User: The target is an SCP-2 sterol transfer family protein from Desulfoluna.

Target sequence: MNFFKRRLIEHRVKGAVGLINSRAMDLFLETLLSLMRFAFILDRDFRRNIEGFQGRYAFTSRDGRIAASALFDGSRMKVKNRAVDEADVTIVFKDGKALRRFLFSENPDIIKAILDNEISYTGNLNYLAKFAYMAKHLQLNFAS

Starting nanobody, numbered sequentially like the target: EVQLVESGGGLVQAGGSLRLSCVASGIDVSKSQIAWYRQPPGNERDWVATILKDQIYYADSVKGRFTVSRDNAKNTLYLQMNSLEPEDTATYYCWDVKKRIWGQGTLVTVSS

Here is the predicted structure of the unmutated complex.
Amino acid sequence: MNFFKRRLIEHRVKGAVGLINSRAMDLFLETLLSLMRFAFILDRDFRRNIEGFQGRYAFTSRDGRIAASALFDGSRMKVKNRAVDEADVTIVFKDGKALRRFLFSENPDIIKAILDNEISYTGNLNYLAKFAYMAKHLQLNFAS
Amino acid sequence: EVQLVESGGGLVQAGGSLRLSCVASGIDVSKSQIAWYRQPPGNERDWVATILKDQIYYADSVKGRFTVSRDNAKNTLYLQMNSLEPEDTATYYCWDVKKRIWGQGTLVTVSS
Repeated sequence: MNFFKRRLIEHRVKGAVGLINSRAMDLFLETLLSLMRFAFILDRDFRRNIEGFQGRYAFTSRDGRIAASALFDGSRMKVKNRAVDEADVTIVFKDGKALRRFLFSENPDIIKAILDNEISYTGNLNYLAKFAYMAKHLQLNFAS
Repeated sequence: EVQLVESGGGLVQAGGSLRLSCVASGIDVSKSQIAWYRQPPGNERDWVATILKDQIYYADSVKGRFTVSRDNAKNTLYLQMNSLEPEDTATYYCWDVKKRIWGQGTLVTVSS
């Protein structure tokens, strides 16, 4: 990825990360997923990690205030502001604070988050692990 | 058309029990994410419990006292409320999370 593309992605992600509060967490997830989609378009290395991958992700919270979907069709990522019914995995956050803690952890650990009652899921755990890897990859690109 | 109708509210003494019903039409409760919320007088709606397929989640304030169950044949969700306290006084609503549709609510009053 060239310098200009990397700076544009970094600027948009940092802007979204810096504007977090408890009242906007449902909007924050949708924004972050959209930024991941832009990173997918602009970042060849990130795109290569999900090329050929098909998966349907639903994200929600226990209180229902967070709802989003990420849909991978083998070549593209789509984002919706609703939790789709036909998800391969549905990821359920305890609340918006739990979502923030997971996304901004220096060492995100999906198993620990489940054991700590911060995250639960229904569906195929392998899809959950794949998403955690992609989210960590994006954080490493912007954490320096 | 999606519709949720709550019932079973009433006056109960502290320490008592009450079971609320949420009858759904236009959706299948076995495949839906449905939440119970309550609105105490003069306050905002607070989350109580949620059912998502085989998983049930409770707010800390009601855990161990309230139980959610589902009758798929009647397309109905229940909230069993035990060991009621005056602070549980509220109008109780069910809410379809994905459709973002509220029921009309049922009033629960807990007297000391």

Expert: All structures and binding effects here are computed, not measured.

User: Does Y57T in the nanobody improve binding to the target?

Expert: No, it is predicted to make binding worse. Tyr57, in CDR2, rests against the target's Arg62 and Val92 and hydrogen-bonds to its Ser120. Threonine is probably too short to cover that surface, and the mutant cannot be placed reliably. The starting design remains the template.

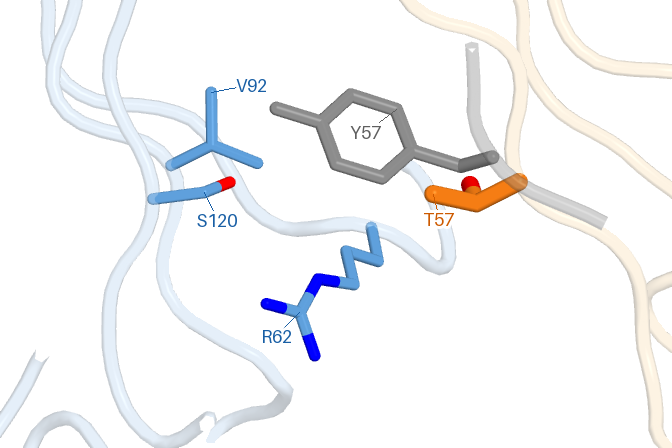
Y57T near the target's Arg62, Val92 and Ser120, with the old side chain gray, the new one orange and target residues blue. In every panel, a dashed line is a polar contact in that particular model; the text counts only contacts that most of the models share.

User: I'm worried Y57Q might wreck binding. Should I be?

Expert: Yes, binding is predicted to worsen greatly. Glutamine is longer than threonine and can form hydrogen bonds, but has no flat ring to lay against the target's Arg62 and Val92. The pose is again uncertain, so that explanation is an inference. Tyr57 stays.

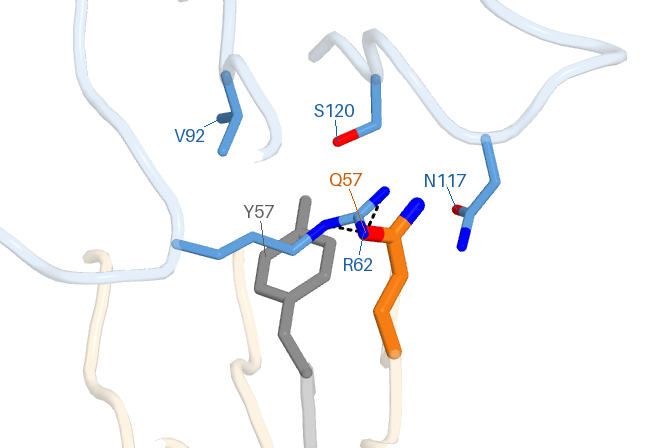
Y57Q with the target's Arg62, Val92, Asn117 and Ser120.

User: Is K99R a gain-of-affinity substitution?

Expert: Yes, predicted affinity improves. Lys99, in CDR3, has no consistent contact, while arginine just reaches the target's Asp85. Its longer side chain and broad charged tip may suit that carboxylate, although so faint a contact explains little. This mutant becomes the template.

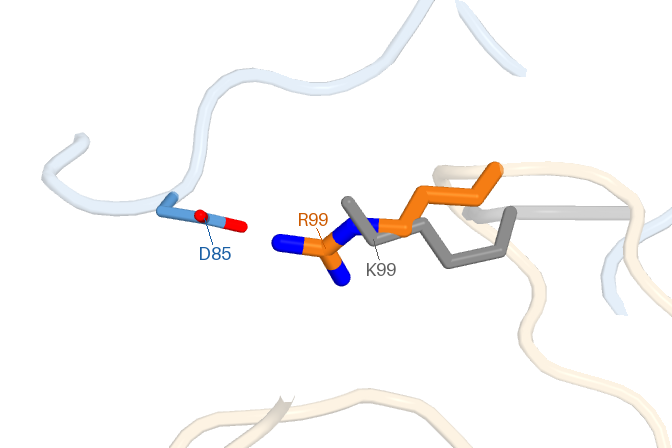
K99R beside the target's Asp85.

User: Would Y57F tighten or loosen the grip on the target?

Expert: Neither, according to the predictions. Phenylalanine keeps the contacts with the target's Arg62 and Val92 but lacks the hydroxyl that bonds to Ser120, which now bonds to the binder's Gln55. The hydroxyl seems dispensable when the ring remains. The template is unchanged.

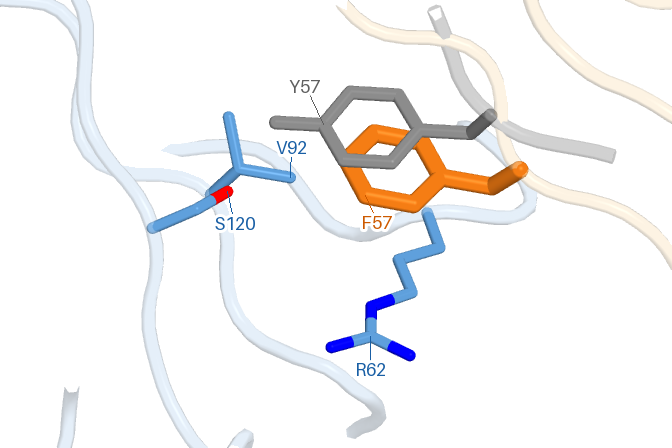
Y57F with the target's Arg62, Val92 and Ser120.

User: Is the effect of Y57W on affinity positive, negative, or null?

Expert: Positive, as modelled. Tryptophan also gives up the bond to the target's Ser120, but its larger ring plausibly covers Arg62 and Val92 better. CDR3 contacts shift too: the binder's Val97 meets the target's Thr60, and its Lys98 trades a salt bridge with Asp85 for a hydrogen bond to Thr90 and contact with Ala83. Trp57 joins Arg99 in the template.

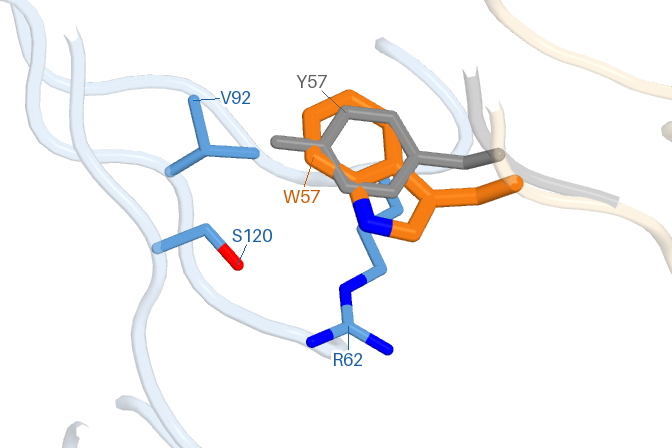
Y57W with the target's Arg62, Val92 and Ser120.

User: Is L52T a neutral change as far as binding goes?

Expert: No, it is predicted to be highly detrimental. Leu52, in CDR2, leans on the target's Thr122, whereas the shorter, more polar threonine makes no lasting contact. The binder's Gln55 also loses its hydrogen bond to the backbone of target Tyr121, suggesting that leucine helps seat this loop. Leu52 stays.

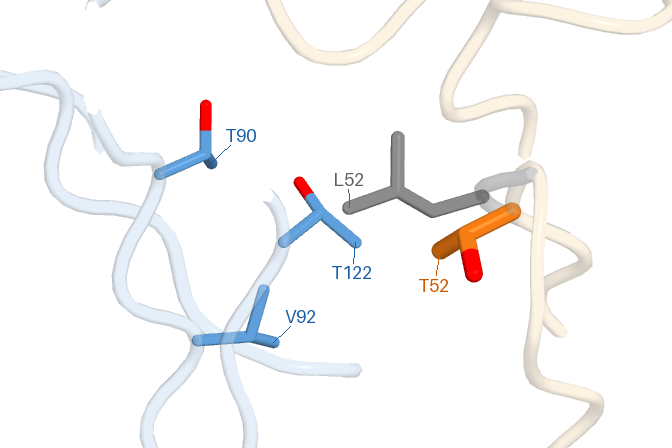
L52T with the target's Thr90, Val92 and Thr122.

User: Does W57V improve binding?

Expert: No, predicted binding is far worse. Valine takes away the ring lying against the target's Arg62 and Val92, and no dependable pose emerges. Together with the threonine and glutamine mutants, this suggests the site needs a broad aromatic face, which a small hydrophobic group cannot replace. The template keeps Trp57.

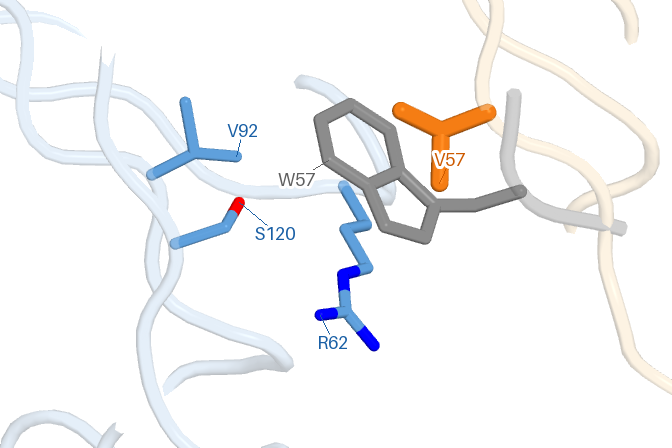
W57V with the target's Arg62, Val92 and Ser120.

User: Should I worry that K98G might wreck binding?

Expert: No, it is predicted to enhance it. Lys98, in CDR3, touches the target's Ala83 and hydrogen-bonds to Thr90. Glycine instead makes a backbone-to-backbone hydrogen bond with Ala83, perhaps because the loop can settle closer. CDR1 also engages: the binder's Lys31 forms a salt bridge with the target's Glu86, and its Ser32 hydrogen-bonds to Asp85. Gly98 enters the template.

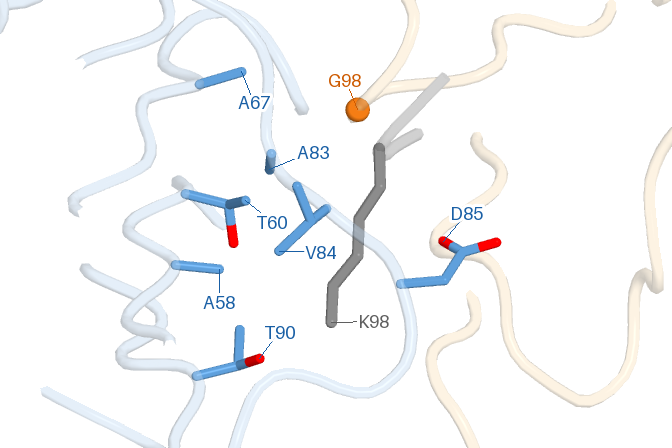
K98G with the target's Ala58, Thr60, Ala67, Ala83, Val84, Asp85 and Thr90.

User: Is R99E a gain-of-affinity substitution?

Expert: No, it reduces predicted affinity. In the current template, Arg99 forms a salt bridge with the target's Asp85. Glutamate pairs with the target's Arg82 instead, but brings a negative charge close to Asp85, and that repulsion probably offsets the new bridge. Among other shifts, the binder's Ser32 loses its bond to Asp85. Arg99 stays.

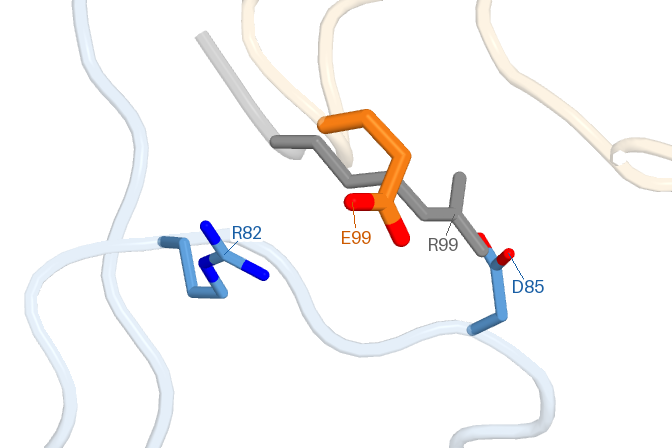
R99E with the target's Arg82 and Asp85.

User: Would K53R tighten or loosen the grip?

Expert: Neither, going by the predictions. Lys53, in CDR2, only grazes the target's Thr122, and arginine brushes both Thr122 and Asp85. The charge is conserved and no firm interaction forms, as fits a position at the rim. The template keeps lysine.

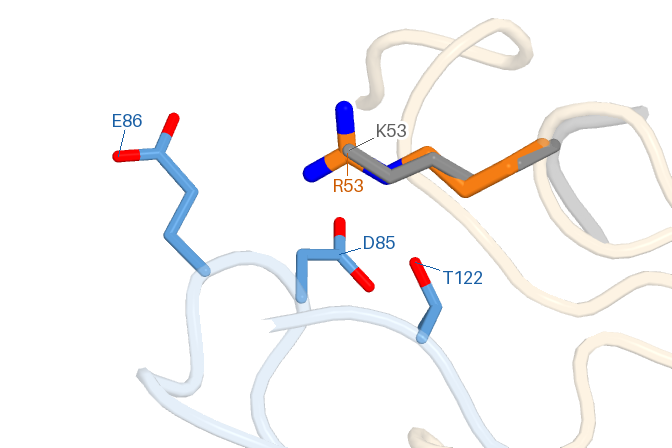
K53R with the target's Asp85, Glu86 and Thr122.

User: Is the effect of T50S positive, negative, or null?

Expert: Essentially null, as computed. Serine preserves the hydrogen bond that Thr50, in CDR2, makes to the backbone of the target's Arg62, so threonine's methyl group appears unnecessary. The binder's Trp47 loses its own bond to that backbone without evident cost. Thr50 is retained.

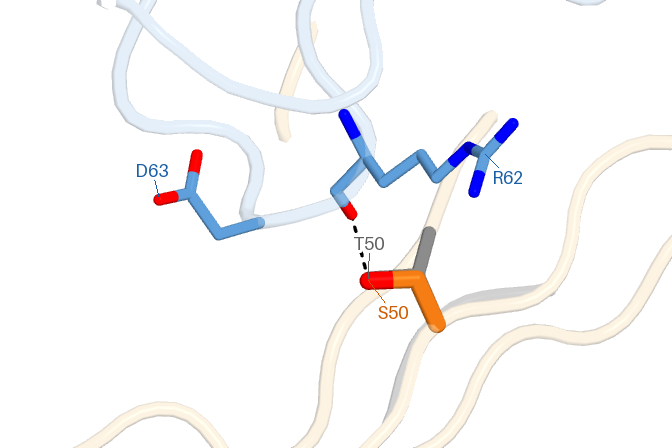
T50S with the target's Arg62 and Asp63.

User: Is V97K neutral for binding?

Expert: No, the prediction is strongly detrimental. Val97, in CDR3, fits against the target's Thr60 and Gly64. Lysine touches Gly64 and Ala67 and bonds to the Gly64 backbone, but leaves Thr60, while the binder's Trp95 loses its bond to Gly64. A long, charged side chain probably fits poorly where compact valine sits. Val97 stays.

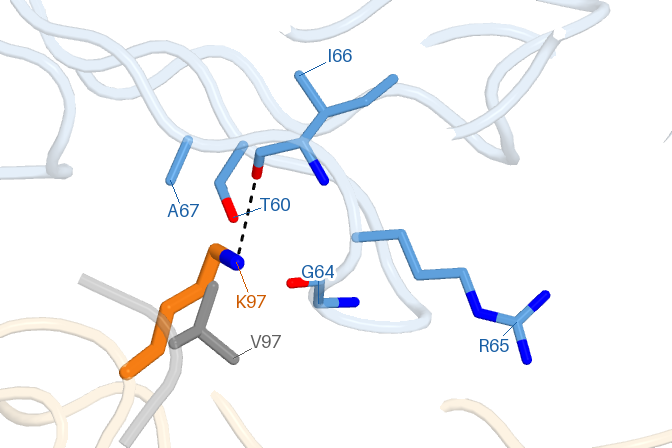
V97K with the target's Thr60, Gly64, Arg65, Ile66 and Ala67.

User: Does R99Y improve binding?

Expert: No, it is expected to make binding worse. Tyrosine only skims the target's Arg82 and Asp85, and cannot replace arginine's salt bridge to Asp85. The binder's Ser32 again loses its bond to that aspartate. Since an uncharged residue also falls short, arginine seems to contribute real attraction, and it stays.

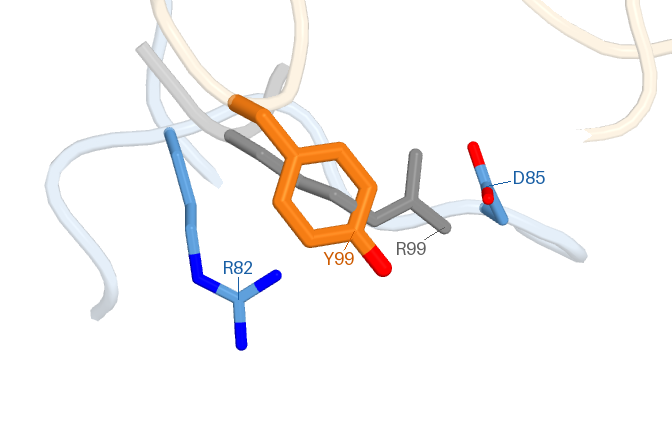
R99Y with the target's Arg82 and Asp85.

User: I'm worried about R100M. Should I be?

Expert: Yes, binding is predicted to worsen. Arg100, in CDR3, forms a salt bridge with the target's Asp26 and hydrogen-bonds to the backbones of Ala67 and Asn81. Methionine merely rests against the target's Arg82, offering length without the charge or hydrogen-bond donors these partners likely need. The template keeps Arg100.

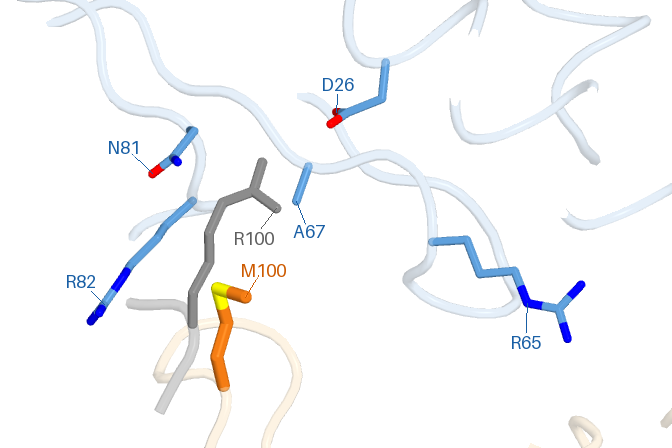
R100M with the target's Asp26, Arg65, Ala67, Asn81 and Arg82.

User: Is W95F a gain-of-affinity substitution?

Expert: No, predicted affinity is about the same. Trp95, in CDR3, lies against the target's Gly64 and hydrogen-bonds to its backbone. Phenylalanine lacks the ring NH and makes only glancing contact. Those losses apparently cost little, and the contacts don't show why. Trp95 remains.

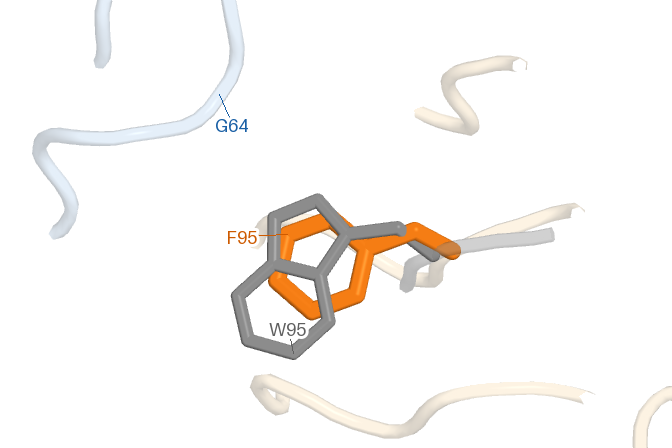
W95F beside the target's Gly64.

User: Would K31R tighten or loosen the grip?

Expert: Likely neither, as modelled. Lys31, in CDR1, forms a salt bridge with the target's Glu86, while arginine only brushes Asp85 and Glu86. Keeping a positive charge near both acids may suffice, or new contacts from the binder's Tyr37 to the target's Asp63 and Arg65 may compensate. The template keeps lysine.

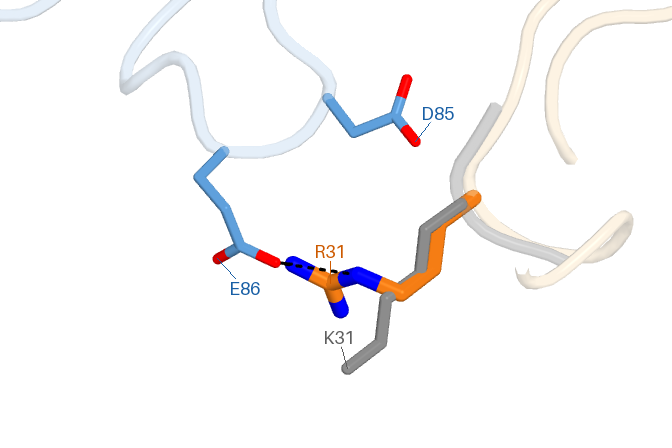
K31R with the target's Asp85 and Glu86.

User: Is the effect of T50P positive, negative, or null?

Expert: Strongly negative, in the predictions. Proline touches the target's Arg62 but loses threonine's hydrogen bond to its backbone. The binder's Trp47 loses its bond there too, but that was tolerated with serine. The likelier causes are the missing hydroxyl and proline distorting the binder's strand. Thr50 stays.

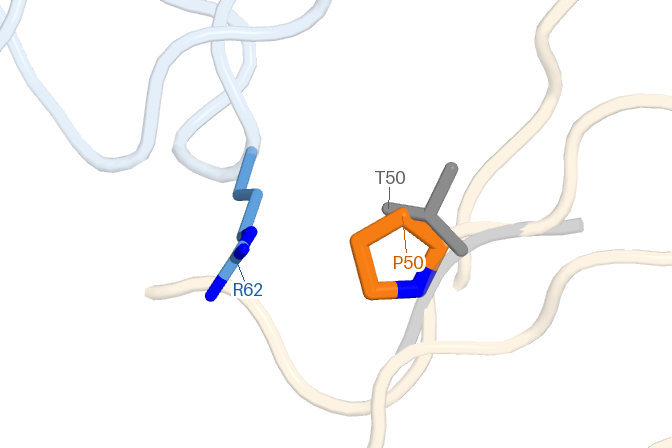
T50P beside the target's Arg62, with the old binder laid onto the new pose.

User: Is G98L a neutral change?

Expert: No, it is predicted to be detrimental. Leucine keeps the backbone bond to the target's Ala83 and adds contacts with Ala58, Thr60 and Ala67. However, the binder's Ser32 loses its bond to the target's Asp85, and its Trp95 no longer rests against Gly64. As with lysine, bulk here may keep neighbouring residues from settling. Gly98 stays.

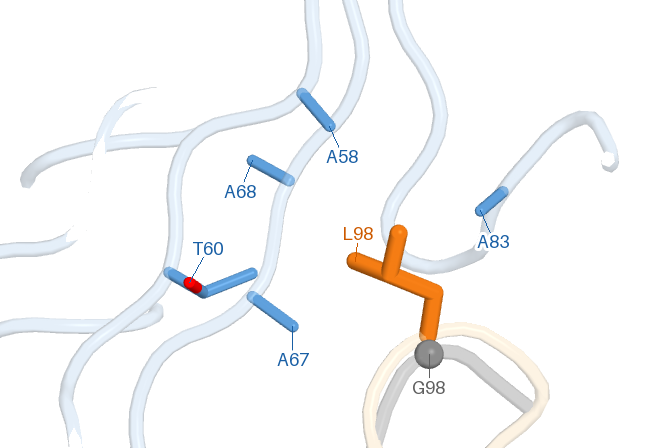
G98L with the target's Ala58, Thr60, Ala67, Ala68 and Ala83.

User: Which design is best overall, and what does this target want?

Expert: The best carries Y57W, K98G and K99R. It has a confidently modelled interface and is predicted to bind far better than the starting nanobody.

Final sequence: EVQLVESGGGLVQAGGSLRLSCVASGIDVSKSQIAWYRQPPGNERDWVATILKDQIWYADSVKGRFTVSRDNAKNTLYLQMNSLEPEDTATYYCWDVGRRIWGQGTLVTVSS

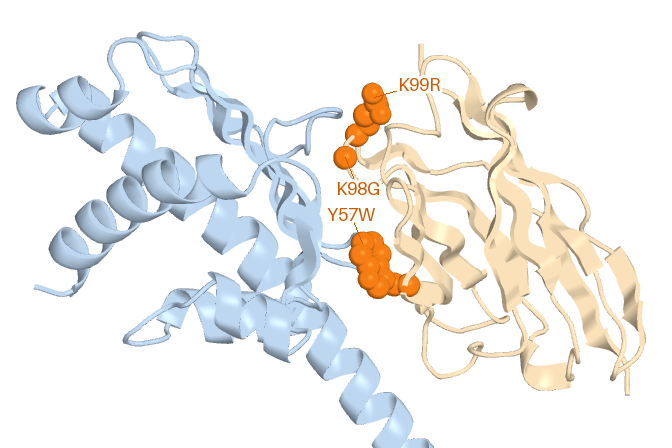
The whole final complex, with the target pale blue, the binder pale orange and side chains that differ from the start as orange spheres.

In CDR2, the predictions favor an aromatic residue at 57, with tryptophan the best tried, against the target's Arg62 and Val92. They also favor leucine at 52 against Thr122, and a small hydroxyl side chain at 50 for the Arg62 backbone. In CDR3, they favor compact valine at 97 against the target's Thr60 and Gly64, glycine at 98 beside Ala83, and arginines at 99 and 100 for Asp85 and Asp26.

The binder's Gln33, Tyr37 and Trp47 also hold the target's stretch from Thr60 to Arg65, though no mutant tests them. Positions 31, 53 and 95 tolerate the conservative substitutions tried.

The predictions argue against a non-aromatic residue at 57, threonine at 52, proline at 50, lysine at 97, bulk at 98, and removing the positive charge at 99 or 100.